Designing a nanobody against a Flavobacterium response regulator

A loop tyrosine, with a methionine next to it, was the landmark of the chosen site on this Flavobacterium response regulator. Beside it lay two helical stretches, one offering leucines and asparagines, the other glutamates, an alanine and a glutamine. The binder was a nanobody of 115 residues.

Target sequence: MSNKRTCFLIDDDEDDREIFSLALGSADNCCSCITVKNGLEALNFINENPDFLPDFIFIDLNMPYMTGKECLEAIKQIPRFANVPAIIYTTSSYTRDAEDARELGAAHFLVKPSSIGALTSALTLILAGTPAVYYLNTATV

Starting nanobody: QVQLVESGGGLVQAGGSLRLSCAASGFISNALLLAWYRQAPGKEREWVAAILVRDNSIKYADSVKGRFTISRDNAKNTVYLQMNSLKPEDTAVYYCYVIKGNQYWGQGTQVTVSA

Computed backbone of the complex, before any changes:
Amino acid sequence: MSNKRTCFLIDDDEDDREIFSLALGSADNCCSCITVKNGLEALNFINENPDFLPDFIFIDLNMPYMTGKECLEAIKQIPRFANVPAIIYTTSSYTRDAEDARELGAAHFLVKPSSIGALTSALTLILAGTPAVYYLNTATV
Amino acid sequence: QVQLVESGGGLVQAGGSLRLSCAASGFISNALLLAWYRQAPGKEREWVAAILVRDNSIKYADSVKGRFTISRDNAKNTVYLQMNSLKPEDTAVYYCYVIKGNQYWGQGTQVTVSA
């Protein structure tokens, strides 16, 4: 069995996609990242690639066309993705958004860290399967 | 299971109009997402228009905004795409897409826009 794992990042911000990819490479140099810029493109990518099954999905809440909560709900209705861990990865710290995402099936809620080092640390824990808690920020809920 | 059957495609001159229909075999009133995608020859499939059913919000790709209108008739379990001011770059196979407990695609209907 290959150790190579894939993260699927759905985020409309090009800089955040680049920072995520750099941090992911630092957390696990064998992990790859597929990025898309909105939820409707995510759904198309999933359909165009019937063998695609990522190990983790990261979803920004604030995206054009389809919010992250709508995107999460849609992806979770696709059977092969129902059990893939989905992490909300967002600048929003609103408790209602985090709890709505939990009810929709998110495994974790991560407010985008302010540094690449903090993001690398968070990704390391997620990839290791260590977090037992929904809220992942080291400083806040 | 939901089956989707598109109709209304055809050949039209630039500047013309077509209305696509997508008949669903089950209720669409409780779907999550109703959408149209298209795929031009040699291109990746792309989204065109969508209805997020829960709040009835409607979204369009920038390339079709102002020219295309997505709508639905829940009583007929049908999704529509009214396409106006058609351009040759709109030439594609158009696919109906529904998320309702699973994802469902239609077989597609060809739209060809001649210069």
């Amino acid at each position: 069995m290959s150790n190579k794992r894939t993260c699927f990042l759905i985020d409309d911000d090009e800089d955040d996609r680049e920072i995520f990819s750099l941090a992911l490479g630092s957390a696990d140099n064998c992990c790859s990242c597929i990025t898309v810029k909105n939820g409707l493109e995510a759904l198309n990518f999933i359909n165009e690639n019937p063998d695609f099954l990522p190990d983790f999905i990261f979803i920004d809440l604030n995206m054009p066309y389809m919010t992250g909560k709508e995107c999460l709900e849609a992806i979770k209705q696709i059977p092969r993705f129902a059990n893939v861990p989905a992490i909300i990865y967002t600048t929003s710290s609103y408790t209602r958004d985090a709890e709505d995402a939990r009810e929709l099936g998110a495994a974790h809620f991560l407010v985008k860290p302010s540094s690449i080092g903090a993001l690398t640390s968070a990704l390391t824990l997620i990839l290791a399967g260590t977090p037992a808690v929904y809220y992942l920020n080291t400083a806040t809920v | 299971q939901v089956q989707l059957v598109e109709s209304g495609g055809g050949l039209v001159q630039a500047g013309g109009s077509l209305r696509l229909s997508c008949a669903a075999s089950g209720f669409i009133s409780n779907a999550l997402l109703l959408a149209w995608y298209r795929q031009a020859p040699g291109k990746e499939r792309e989204w065109v228009a969508a209805i997020l059913v829960r709040d009835n919000s409607i979204k369009y790709a920038d390339s079709v905004k102002g020219r295309f209108t997505i709508s639905r008739d829940n009583a007929k379990n049908t999704v529509y795409l009214q396409m106006n001011s058609l351009k040759p770059e709109d030439t594609a196979v158009y696919y109906c897409y529904v998320i309702k407990g699973n994802q469902y695609w239609g077989q597609g209907t060809q739209v060809t826009v001649s210069a």

Residues were numbered sequentially along each chain, without an antibody numbering scheme. Every structure described here, and every gain, loss or tie, was estimated by computation and not measured. Each variant was built on and compared with the baseline, the best design up to that point. All substitutions were in the binder.

1. The first variant combined R54K and N102I. The binder's Arg54, in CDR2, had formed a salt bridge with target Glu73, while Asn102, in CDR3, had shared a backbone hydrogen bond with target Gln77 and rested against Pro79. The pair was predicted to weaken binding. No reliable pose emerged, so neither the new contacts nor the responsible substitution could be identified.

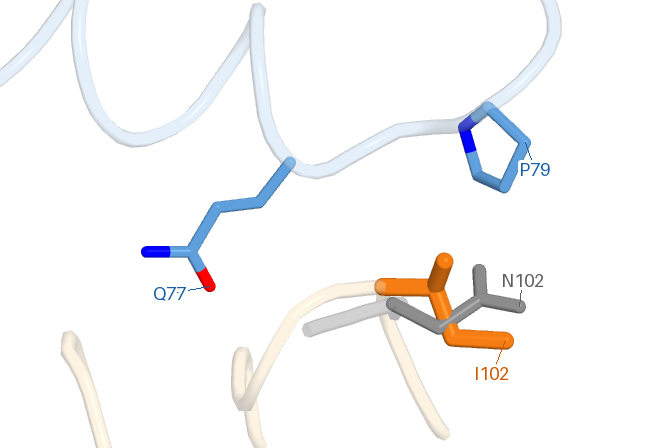
N102I near target Gln77 and Pro79, with the variant laid onto the earlier pose; the old side chain is gray, the new one orange and the target's residues blue. Only one of the repeated predictions is pictured each time, with dashes for its possible hydrogen bonds; a bond that most other predictions lack is treated as absent in the text.

2. Q103L replaced a CDR3 glutamine that had packed against target Ile78. Predicted affinity fell, and the complex could not be modelled with confidence. Leucine might seem a natural partner for isoleucine, but the result suggested that the glutamine's polar amide mattered here.

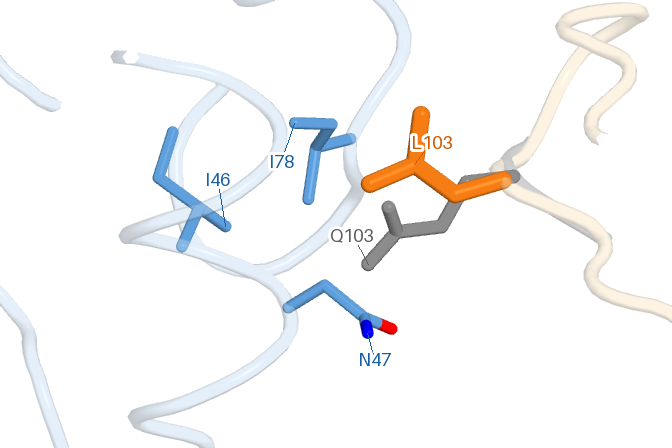
Q103L with target Ile46, Asn47 and Ile78.

3. R54L put an uncharged side chain in place of the arginine paired with target Glu73. This variant ranked worse and had no dependable pose. Leucine cannot form a salt bridge, so the loss of a partner for the glutamate was the likely cause.

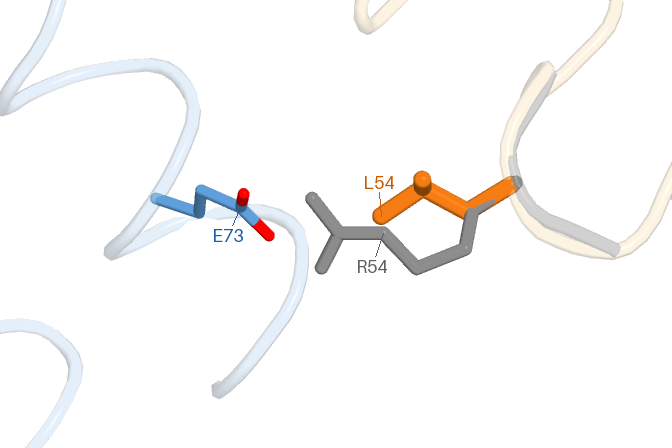
R54L near target Glu73, with the variant laid onto the earlier pose.

4. I99L and Q103F were made together in CDR3, where Ile99 had touched target Leu43, Ala74 and Gln77, and Gln103 had touched Ile78. The combination was expected to reduce affinity, and its placement on the target was uncertain. A second hydrophobic replacement for Gln103 had fared poorly, although I99L could have contributed.

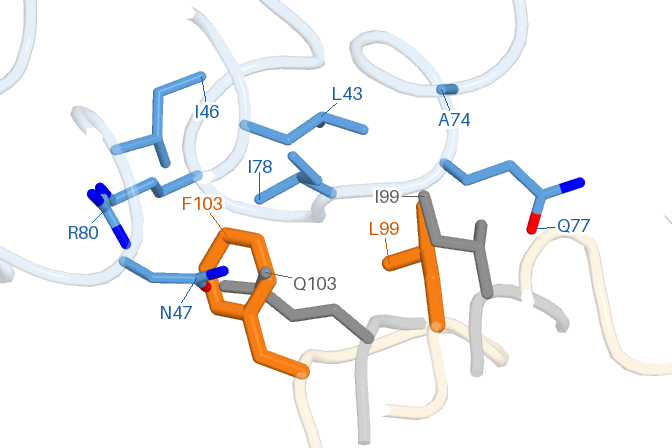
Q103F and I99L with target Leu43, Ile46, Asn47, Ala74, Gln77, Ile78 and Arg80.

5. R54K was next tested alone, again replacing the partner of target Glu73. Predicted affinity was essentially unchanged, and the starting design remained the baseline. Lysine kept the salt bridge, which suggested that positive charge mattered more here than the shape of arginine. In hindsight, the loss in variant 1 probably came from N102I or from the combination.

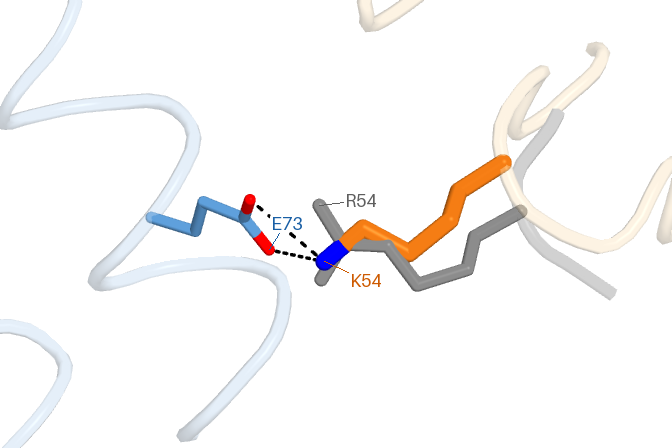
R54K with target Glu73.

6. L33K and L52I altered two leucines: Leu33 of CDR1 had lain against target Met66, and Leu52 of CDR2 against Glu70. The variant ranked below the baseline and yielded no trustworthy pose. A charge beside the nonpolar methionine may have been costly, but the effect of isoleucine's different branching could not be separated from it.

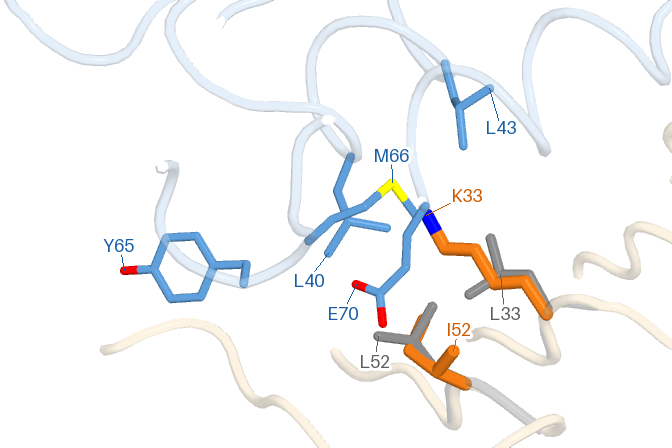
L33K and L52I near target Leu40, Leu43, Tyr65, Met66 and Glu70, with the variant laid onto the earlier pose.

7. L33Q was paired with G101Q. Leu33 had contacted target Met66, and the backbone of Gly101, in CDR3, had hydrogen-bonded to target Gln77. Weaker binding was predicted, again without a convincing pose. Position 33 may have disfavored polarity, or the loop may have needed the flexibility of glycine.

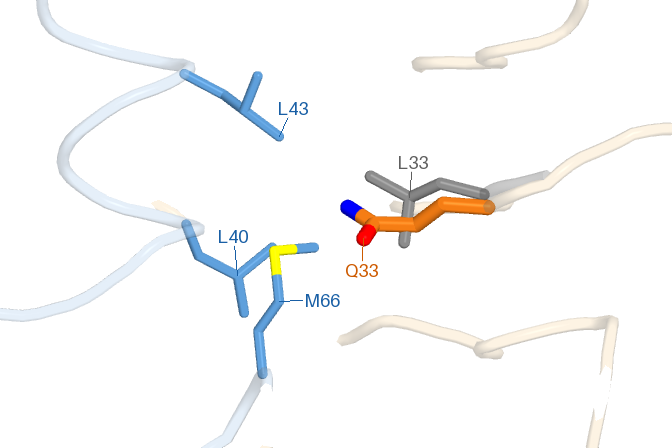
L33Q near target Leu40, Leu43 and Met66, with the variant laid onto the earlier pose.

8. S57R changed a CDR2 serine that had made no lasting contact with the target. The substitution was predicted to strengthen binding and entered the baseline. Arg57 formed a salt bridge with target Glu70, although the binder's Leu32 lost its contact with Gln77. The long, positive side chain probably reached a charge that serine could not, and may also have offset the binder's Asp55, which lay unfavorably close to the same glutamate.

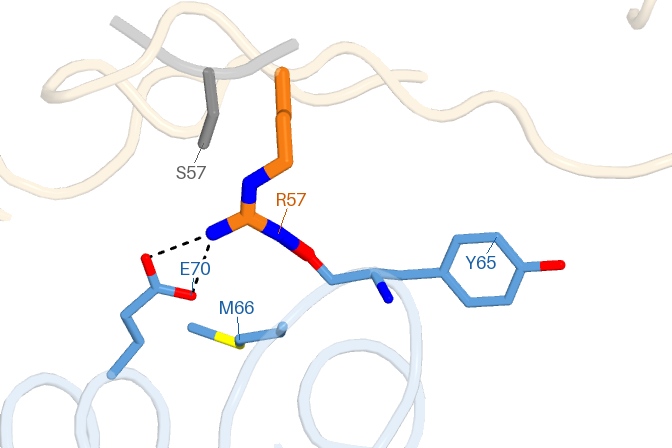
S57R with target Tyr65, Met66 and Glu70.

9. K59V exchanged a CDR2 lysine that had packed against target Tyr65. Predicted affinity rose sharply, and the valine was carried forward. It too packed on Tyr65, while elsewhere Leu32 regained target Gln77 and the binder's Trp105 hydrogen-bonded to Asn47. A compact nonpolar group may have covered the aromatic ring more cheaply than a flexible, charged one, though the contacts did not fully explain so large a gain.

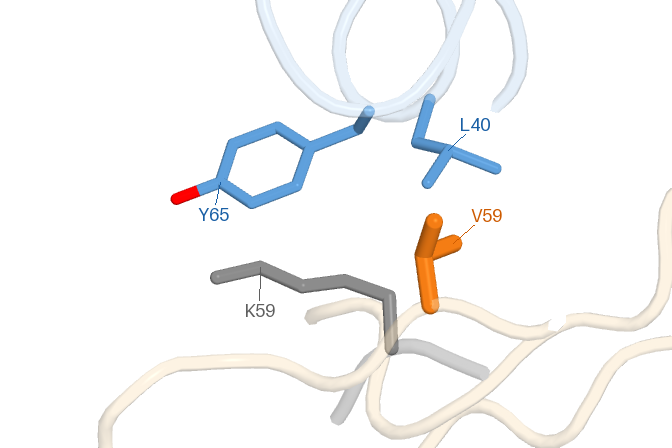
K59V with target Leu40 and Tyr65.

10. S29G was combined with I99L. Ser29, in CDR1, had no persistent target contact, whereas Ile99 had packed on target Leu43, Ala74 and Gln77. The variant ranked better and became the baseline. Gly29 made no steady contact either, and Leu99 retained only Ala74, but the binder's Gln103 gained a hydrogen bond to the backbone of target Leu43. CDR3 may have settled more favorably, although neither substitution could be credited alone. Leucine was evidently acceptable at 99 here, which cast more suspicion on Q103F in variant 4.

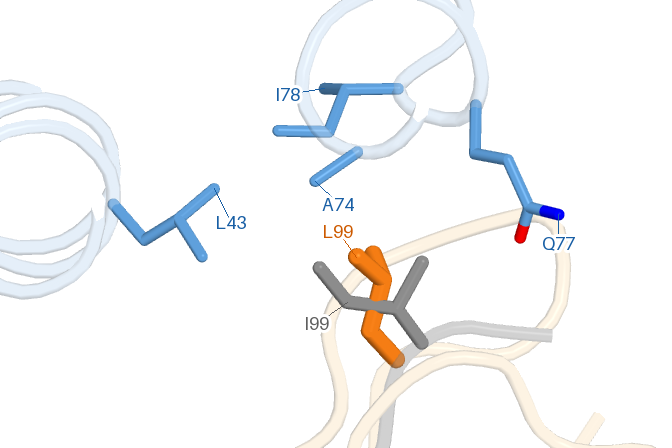
I99L with target Leu43, Ala74, Gln77 and Ile78.

11. L33I and L52F came next. In this baseline Leu33 only grazed target Leu40 and Leu43, while Leu52 packed against Met66 and Glu70. The pair was expected to enhance affinity, and both were kept. Ile33 brushed Leu43, Met66 and Ala74, Phe52 kept the partners of the old leucine, and the binder's framework Asp62 gained a hydrogen bond to target Tyr65. Aromatic rings pack well on methionine, a plausible source of the gain, but L52F was not tested alone.

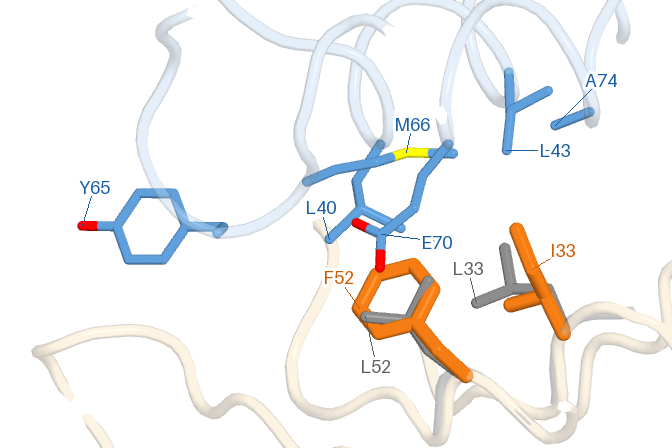
L52F and L33I with target Leu40, Leu43, Tyr65, Met66, Glu70 and Ala74.

12. L32T shortened a CDR1 residue that had packed across target Glu73, Ala74 and Gln77. It ranked about level with the baseline and was not adopted. Thr32 hydrogen-bonded to Gln77, and the binder's Leu99 now touched that residue too. Framework Arg45 gained hydrogen bonds to target Asn44 and Asn47, while Trp105 lost its bond to Asn47. The new interactions apparently balanced those given up.

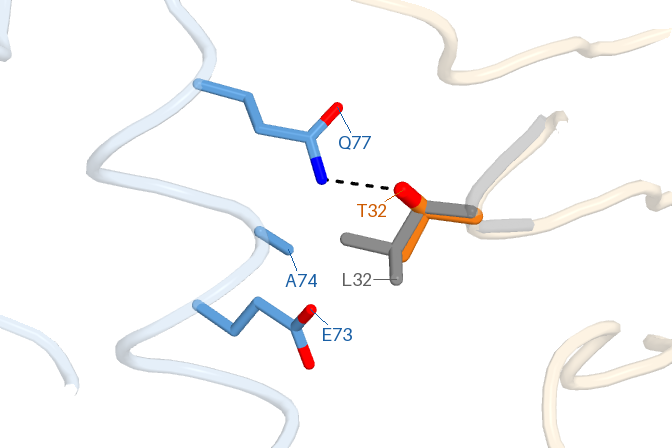
L32T with target Glu73, Ala74 and Gln77.

13. I33M was introduced with R57N. Ile33 had only lightly touched target Leu43, Met66 and Ala74, while Arg57 had bridged to Glu70 and hydrogen-bonded to the backbone of Tyr65. Predicted affinity fell steeply. Asn57 made only a hydrogen bond to Glu70. Met33 packed on target Leu40 and Leu43, but the binder's Ala50 and Tyr97 lost their respective contacts with those leucines. Losing the salt bridge probably hurt, in keeping with variant 8, and methionine may also have crowded its neighbors.

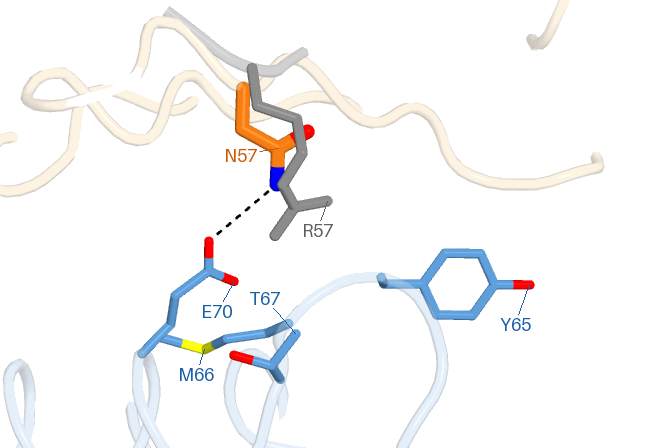
R57N with target Tyr65, Met66, Thr67 and Glu70.

14. L32G was joined by the reversion L99I. Leu32 had covered target Glu73, Ala74 and Gln77, and Leu99 had contacted Ala74. The variant ranked far worse. Gly32 scarcely reached Gln77, although Ile99 recovered Leu43 and Gln77 and the binder's Ile33 packed on Met66. The hydrogen bonds from Asp62 to target Tyr65 and from Gln103 to target Leu43 disappeared. Removing the side chain at 32 probably left the helix uncovered, but the reversion may have shared the blame.

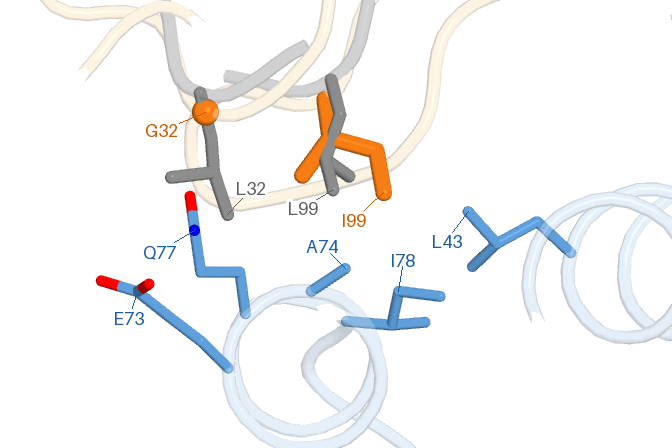
L99I and L32G with target Leu43, Glu73, Ala74, Gln77 and Ile78.

15. L32D and R54K both changed residues facing target Glu73, which Leu32 had packed against and Arg54 had paired with. The combination was predicted to weaken binding greatly. Lys54 kept the salt bridge and Asp32 hydrogen-bonded to Gln77, but the aspartate also brought a negative charge close to Glu73. Added contacts from the binder's Arg45 and Leu99 did not compensate. Since R54K had been neutral on an earlier baseline, and threonine was tolerated at 32, repulsion was the likeliest explanation.

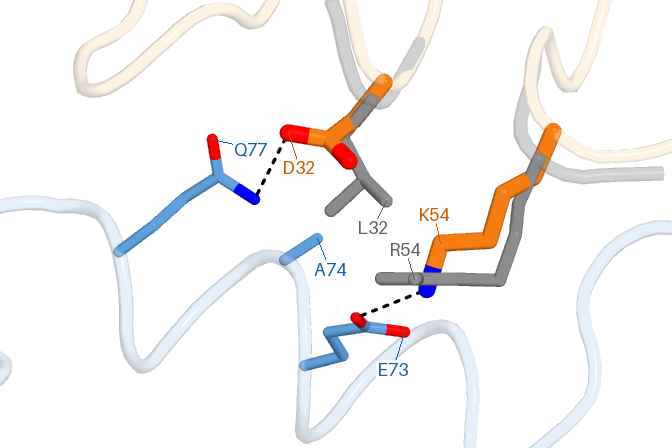
L32D and R54K with target Glu73, Ala74 and Gln77.

The best design overall was variant 11, carrying S29G, L33I, L52F, S57R, K59V and I99L. It ranked far above the starting nanobody, and its interface was predicted with confidence.

Final nanobody: QVQLVESGGGLVQAGGSLRLSCAASGFIGNALILAWYRQAPGKEREWVAAIFVRDNRIVYADSVKGRFTISRDNAKNTVYLQMNSLKPEDTAVYYCYVLKGNQYWGQGTQVTVSA

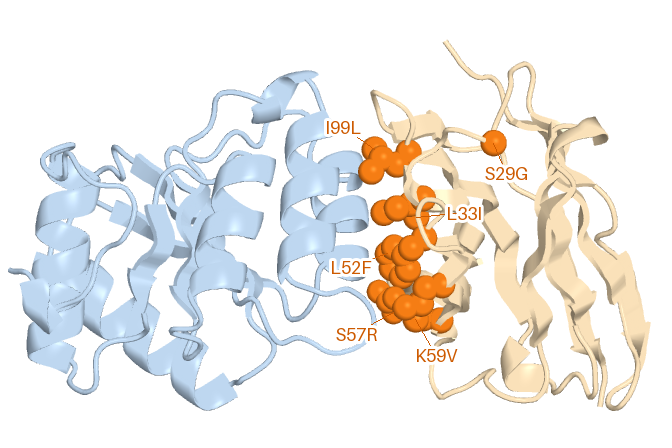
The whole final complex, with the target pale blue, the binder pale orange and the side chains that differ from the start as orange spheres.

For this target, the predictions favored a binder that met the two glutamates with positive charges: arginine or lysine at 54 for Glu73, and arginine at 57 for Glu70. They favored nonpolar packing on the target's loop, most clearly valine at 59 on Tyr65 and, less certainly, phenylalanine at 52 on Met66 beside isoleucine at 33. Position 32 suited leucine or threonine against the helix bearing Gln77. In CDR3, the preferred arrangement had leucine at 99 on target Ala74, glutamine at 103 bonding to the backbone of Leu43, and the original Gly101 and Asn102 beside Gln77 and Pro79. Framework residues Tyr37, Arg45, Trp47 and Trp105, never varied, engaged target Leu40, Asn44, Asn47 and Tyr65.

The predictions argued against losing either salt bridge, placing an acid near target Glu73, or making position 103 hydrophobic. On the weaker evidence of paired substitutions, they also disfavored glycine at 32, lysine, glutamine or methionine at 33, isoleucine at 52 or 102, and glutamine at 101.